A phenylalanine on one strand of the target, a bacterial nuclear transport factor 2 family protein, marks this site: two neighbouring side chains of the starting antibody Fv rest against it. Every structure and outcome here is inferred from computational prediction, and none is measured.

Target: MQTTRDLTAIGETVHTYFEGMHLGDTARLRQAFHPQAFLFGYFNDAFCHDSLDAWMREVESTPKPAENGEPFDMRIVATDVTGRVATVKVAALYLGLRFTDYLTLAQFGERWQIVNKAYHHD

Starting design: VH: QVQLVQSGAEVKKPGASVKVSCKASGYTFTYYYMHWVRQAPGQGLEWMGRIIPVNGKTKYAPRLQDRVTMTRDTSTSTVYMELSSLRSEDTAVYYCARDFRFSGLDYWGQGTTVTVSS VL: DVVMTQSPLSLPVTLGQPASISCKSSQSVDPGDSFSAPHWFQQRPGQSPRRLIYKVSNRASGVPDRFSGSGSGTDFTLKISRVEAEDVGVYYCMQRHDYAFTFGQGTRLEIK

The prefixes H: and L: mark the antibody's heavy and light chains, and unprefixed residues, such as that phenylalanine, Phe43, are the target's. Numbering is sequential along each chain. Each design is built on the best so far, called the reference, and compared with it.

## Design 1

Judge L:tyrosine 54 to arginine with L:tyrosine 99 to threonine: does binding drop?

Result: No, it is predicted to hold steady, and the reference stays. In the framework, L:Arg54 keeps the hydrogen bond to the Asn44 backbone while shifting from Ala46 to Asp45. In CDR-L3, the shorter L:Thr99 hardly reaches Ser61.

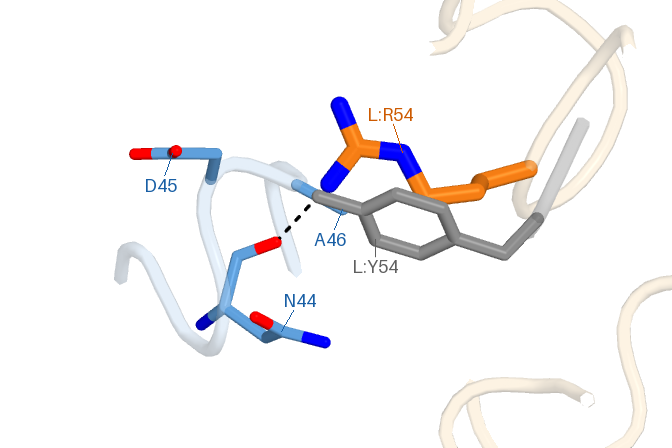
L:tyrosine 54 to arginine beside Asn44, Asp45 and Ala46, with the old side chain gray, the new orange and target residues blue. Dashes in these pictures mark polar contacts in a single prediction; the text follows the consensus of the predictions, so the two can differ.

## Design 2

How do H:asparagine 55 to glycine, H:arginine 101 to serine and L:serine 34 to lysine affect complex formation?

Result: It is predicted to be strongly disfavoured. In the reference, H:Arg101 lies against Phe43 and Leu95, and L:Ser34 hydrogen-bonds to Asp50. Losing these contacts may matter, but the variant cannot be placed reliably.

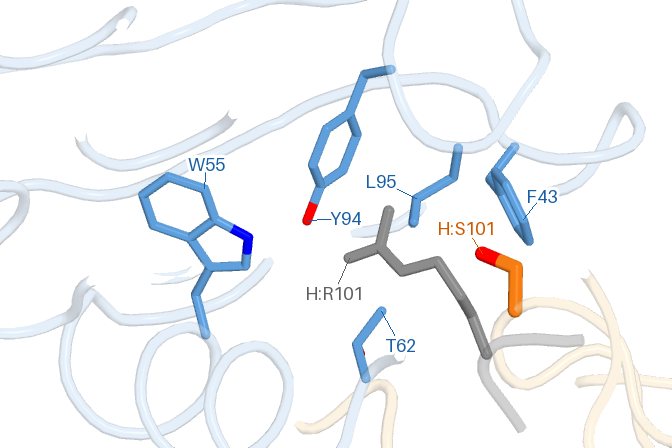
H:arginine 101 to serine, overlaid on the reference pose near Phe43 and Leu95.

## Design 3

Is H:tyrosine 33 to histidine with L:tyrosine 54 to isoleucine an improvement?

Result: Yes, a predicted improvement, and both mutations enter the reference. In CDR-H1, H:His33 retains Pro63 and the bond to the Ser61 backbone but releases Thr62. L:Ile54 touches Ala46 without bonding to Asn44. Elsewhere, H:Arg101 gains Thr62 and L:Ser34 gains His49, so the benefit may be indirect.

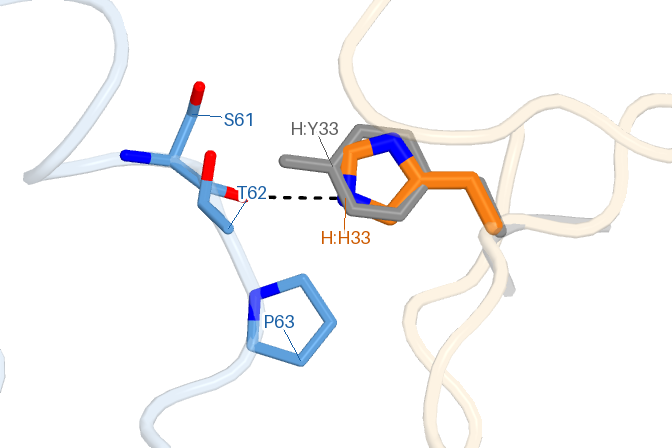
H:tyrosine 33 to histidine beside Ser61, Thr62 and Pro63.

## Design 4

If H:tyrosine 31 to valine and L:isoleucine 54 to leucine are the only differences, does binding remain the same?

Result: No, predicted binding decreases sharply. H:Tyr31 lies across Asn68, Leu95 and Gly96 and hydrogen-bonds to Glu70, whereas valine only grazes this patch. Since L:Leu54 still meets Ala46, the missing tyrosine is the likelier cause.

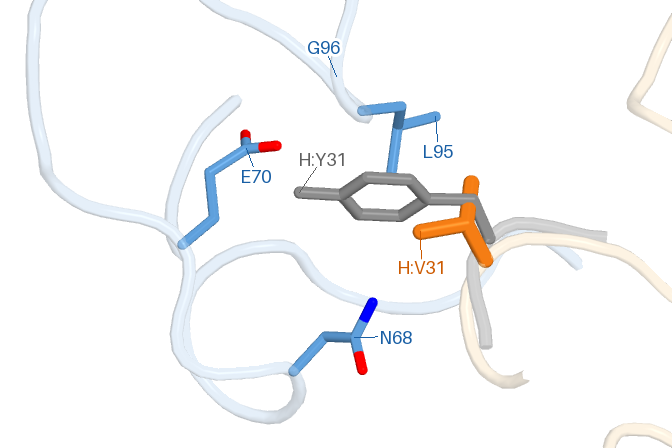
H:tyrosine 31 to valine near Asn68, Glu70, Leu95 and Gly96.

## Design 5

What are H:tyrosine 31 to lysine, H:phenylalanine 102 to tyrosine and L:aspartate 33 to glycine likely to do to binding?

Result: They are expected to diminish it greatly. No dependable complex emerges, but removing both the H:Tyr31 ring and the salt bridge from L:Asp33 to Arg57 is a plausible explanation.

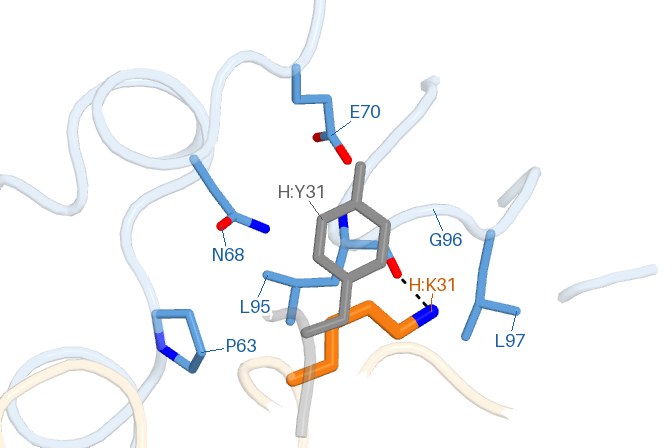
H:tyrosine 31 to lysine near Asn68, Glu70 and Leu95.

## Design 6

Does H:arginine 101 to methionine with H:phenylalanine 102 to tyrosine strengthen, weaken or preserve binding?

Result: It preserves binding, by this prediction, and neither CDR-H3 mutation is kept. Methionine holds Phe43 but gives up Thr62, Leu95 and the Glu58 salt bridge, suggesting that the charge is dispensable. The neighbouring ring moves from Ser61 to Glu58.

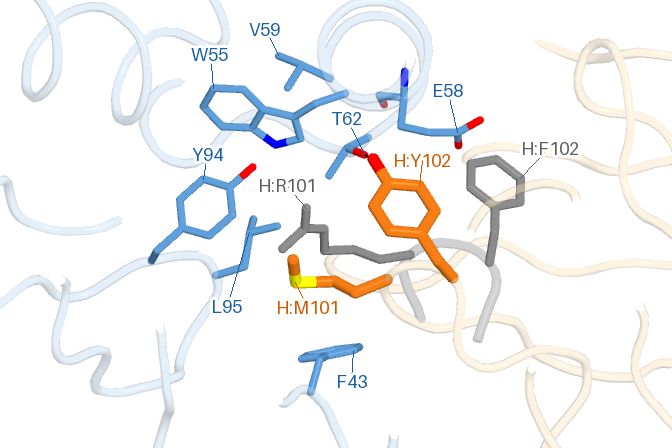
H:arginine 101 to methionine and H:phenylalanine 102 to tyrosine near Phe43 and Glu58.

## Design 7

Judge H:threonine 30 to leucine, H:arginine 101 to tyrosine and L:phenylalanine 35 to tyrosine together: does binding drop?

Result: Yes, predicted binding drops. H:Leu30 touches Asn68 but lacks threonine's two hydrogen bonds to it. H:Tyr101 trades the Glu58 salt bridge for a hydrogen bond to Trp55, and L:Tyr35 adds Ala54. The lost polar contacts may outweigh these gains.

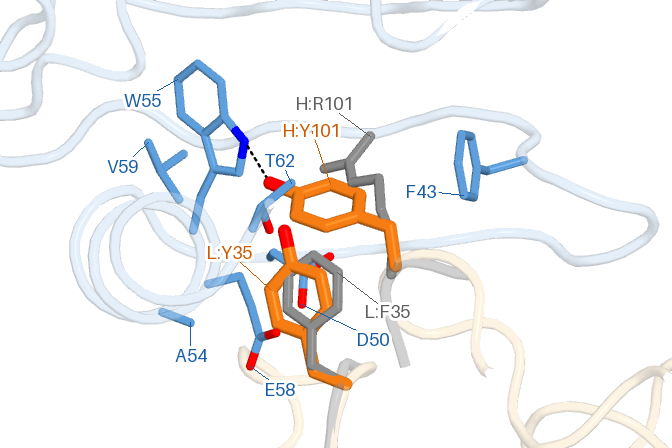
H:arginine 101 to tyrosine and L:phenylalanine 35 to tyrosine around Ala54, Trp55 and Glu58.

## Design 8

How do H:threonine 30 to isoleucine and H:isoleucine 52 to valine affect complex formation?

Result: It is predicted to be disfavoured. H:Ile30 has no hydroxyl and lets go of Asn68. In CDR-H2, the shortened H:Val52 scarcely reaches Pro63, and H:Val54 loses Glu67. Either mutation could be responsible.

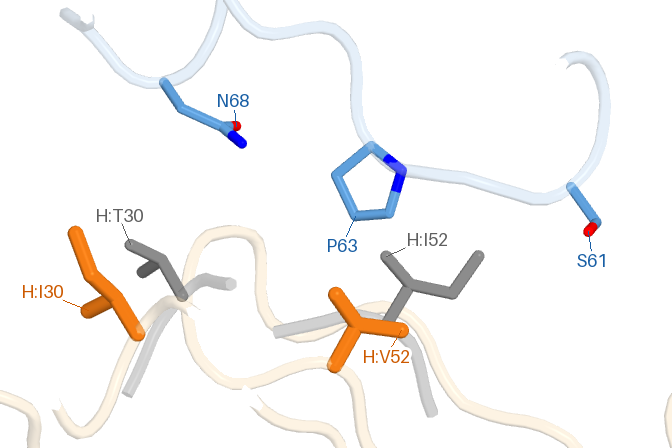
H:threonine 30 to isoleucine and H:isoleucine 52 to valine near Pro63 and Asn68.

## Design 9

Does H:arginine 101 to alanine with L:phenylalanine 35 to isoleucine improve on the reference?

Result: No, it is a predicted step backward. Alanine still touches Glu58 but loses the salt bridge along with Phe43, Thr62 and Leu95. In CDR-L1, L:Ile35 no longer meets Trp55. Together, the smaller side chains probably cover too little hydrophobic surface.

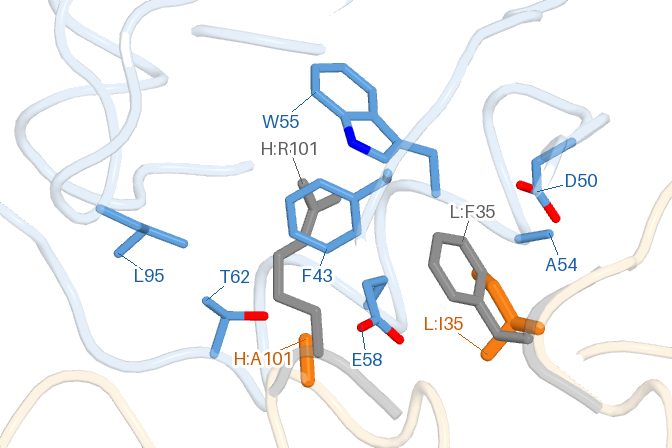
H:arginine 101 to alanine and L:phenylalanine 35 to isoleucine around Phe43, Trp55 and Glu58.

## Design 10

With only H:arginine 101 to methionine and L:phenylalanine 35 to tyrosine, does binding remain the same?

Result: Yes, modelled binding is about the same, and the reference stands. Methionine makes no lasting contact here, while L:Tyr35 keeps Asp50, Trp55 and Glu58 and adds Ala54. The contacts do not explain why losing arginine costs so little.

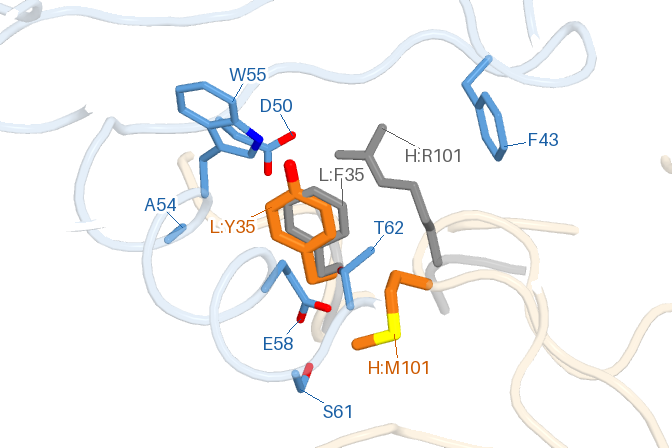
H:arginine 101 to methionine and L:phenylalanine 35 to tyrosine near Asp50, Trp55 and Glu58.

## Design 11

What are H:phenylalanine 102 to tyrosine and L:isoleucine 54 to tyrosine likely to do to binding?

Result: They are predicted to enhance it, and both are carried forward. H:Tyr102 adds contact with Glu58 and a hydrogen bond to Ser61, while L:Tyr54 restores the bond to the Asn44 backbone. These gains may outweigh two bonds lost between CDR-L1 and His49.

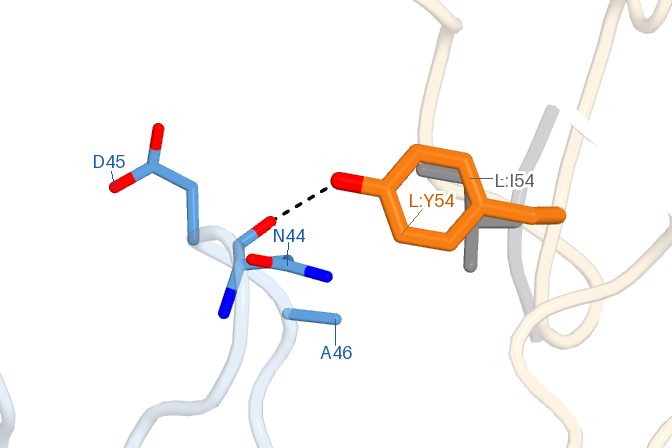
L:isoleucine 54 to tyrosine beside Asn44, Asp45 and Ala46.

## Design 12

Does H:histidine 33 to phenylalanine with H:tyrosine 102 to asparagine strengthen, weaken or preserve binding?

Result: Computed binding is preserved, and the reference is unchanged. H:Phe33 rests on Ser61 and Pro63 without histidine's hydrogen bond, and H:Asn102 only brushes Glu58. New links from L:Arg96 to Glu58 and L:Tyr99 to the Arg57 backbone may compensate.

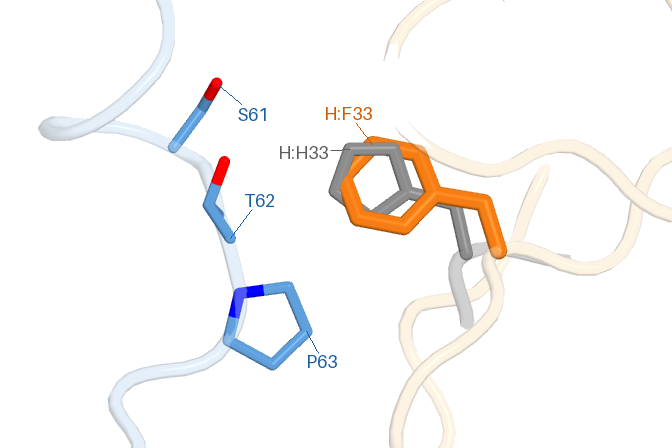
H:histidine 33 to phenylalanine beside Ser61, Thr62 and Pro63.

## Design 13

Judge H:histidine 33 to threonine, H:arginine 101 to lysine and L:glycine 32 to histidine together: does binding drop?

Result: No, predicted binding climbs, and this becomes the reference. H:Thr33 keeps Pro63 but not the Ser61 bond, and H:Lys101 retains Phe43, Leu95 and the Glu58 salt bridge. L:His32 preserves the backbone pairing with Ser51 while reaching Phe38, His49 and Asp50. That added surface may help, though no mutation is tested alone.

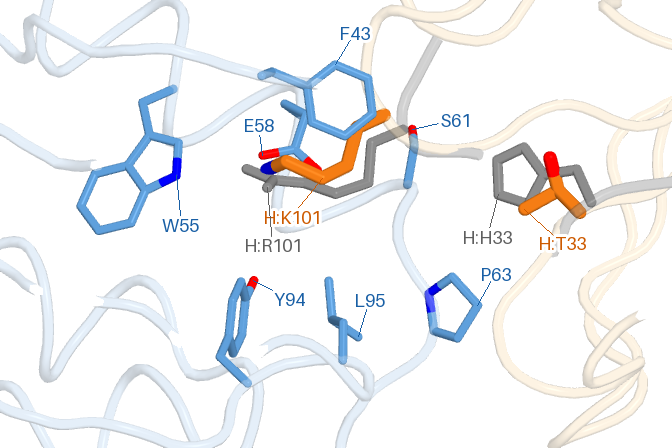
H:arginine 101 to lysine and H:histidine 33 to threonine near Phe43, Glu58 and Pro63.

## Design 14

How do H:isoleucine 52 to threonine, H:asparagine 55 to tyrosine and L:proline 31 to lysine affect complex formation?

Result: It is predicted to be disfavoured. H:Tyr55 exchanges a hydrogen bond to Glu67 for one to the Lys64 backbone. H:Thr52 still meets Pro63, and L:Lys31 remains peripheral. The cost may lie with neighbours, since H:Thr33 loses Pro63 and H:Val54 loses Glu67.

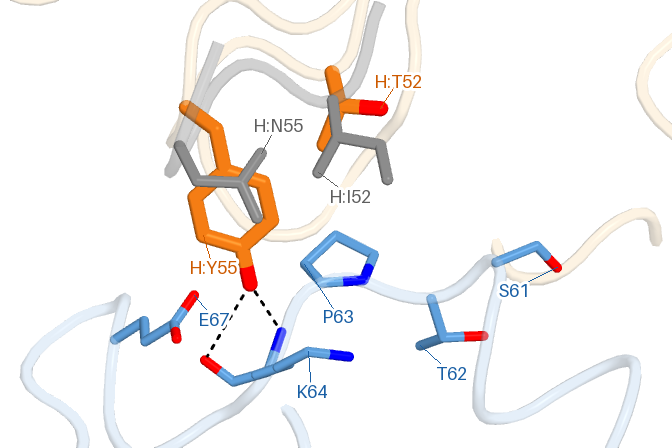
H:asparagine 55 to tyrosine and H:isoleucine 52 to threonine near Pro63, Lys64 and Glu67.

## Design 15

Is H:threonine 30 to arginine with L:tyrosine 54 to arginine an improvement?

Result: No, it is predicted to be a large step backward. H:Arg30 bonds to the backbone of Asn68 instead of its side chain, and L:Arg54 keeps Asn44 but loses Ala46. Because Design 1 tolerates L:Arg54, suspicion falls on H:Arg30, although the backgrounds differ.

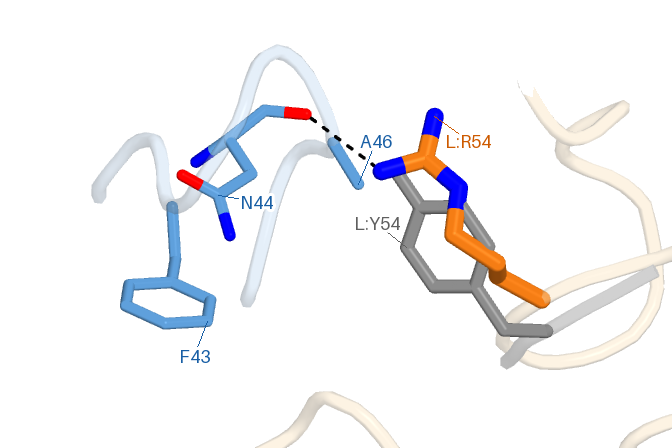
L:tyrosine 54 to arginine beside Phe43, Asn44 and Ala46.

## Design 16

Do H:serine 103 to leucine, L:phenylalanine 35 to arginine and L:tyrosine 54 to tryptophan strengthen, weaken or preserve binding?

Result: They preserve it, by this prediction, and none is kept. H:Leu103 and L:Trp54 both settle against Phe43, and L:Arg35 hydrogen-bonds to Ser61. Losing the Asn44 hydrogen bond and the contact between L:Phe35 and Arg57 may cancel those gains.

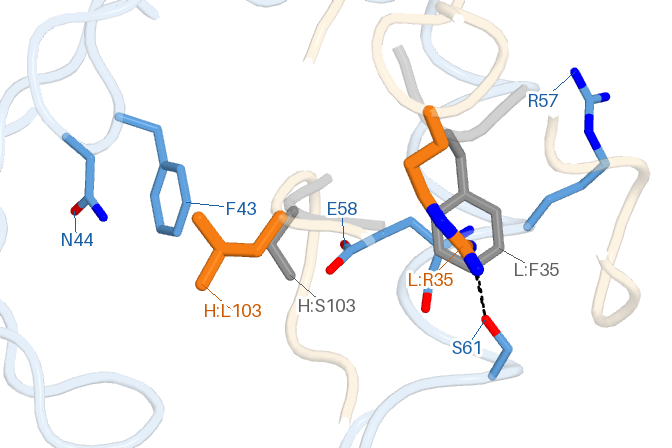
L:phenylalanine 35 to arginine and H:serine 103 to leucine near Phe43, Glu58 and Ser61.

## What the target wants

Design 13 is the best overall, with predicted binding far better than the start's. It differs from the start by H:Thr33, H:Lys101, H:Tyr102 and L:His32.

Final design: VH: QVQLVQSGAEVKKPGASVKVSCKASGYTFTYYTMHWVRQAPGQGLEWMGRIIPVNGKTKYAPRLQDRVTMTRDTSTSTVYMELSSLRSEDTAVYYCARDFKYSGLDYWGQGTTVTVSS VL: DVVMTQSPLSLPVTLGQPASISCKSSQSVDPHDSFSAPHWFQQRPGQSPRRLIYKVSNRASGVPDRFSGSGSGTDFTLKISRVEAEDVGVYYCMQRHDYAFTFGQGTRLEIK

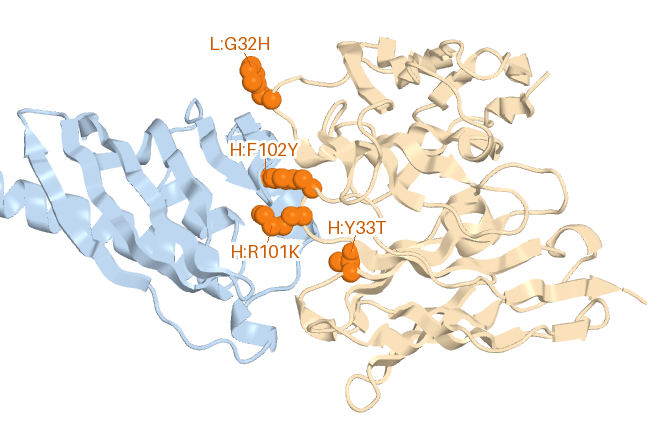
The final complex, with the target pale blue, the antibody pale orange and side chains that differ from the start as orange spheres.

Because mutations always come in groups, preferences at single positions are inferences. Around Asn68 and Glu70, the predictions favour the small hydroxyl-bearing H:Thr30 and the hydrogen-bonding ring of H:Tyr31. Beside them, they favour hydrophobic H:Ile52 on Pro63 and polar H:Asn55 on Glu67.

At the centre, H:Phe100 covers Phe43, Leu95 and Leu97. The favoured designs pair it with a long, flexible side chain at H:101, which need not be charged, and a tyrosine at H:102. In the light chain, they place L:His32 and L:Ser34 along the strand bearing Asp50, and acidic L:Asp33 opposite Arg57. Positions H:33, L:35 and L:54 accept several chemistries.

The predictions argue against shrinking H:101 to alanine or serine, and against replacing H:Thr30, H:Tyr31 or H:Ile52, since every design that does so falls behind its reference.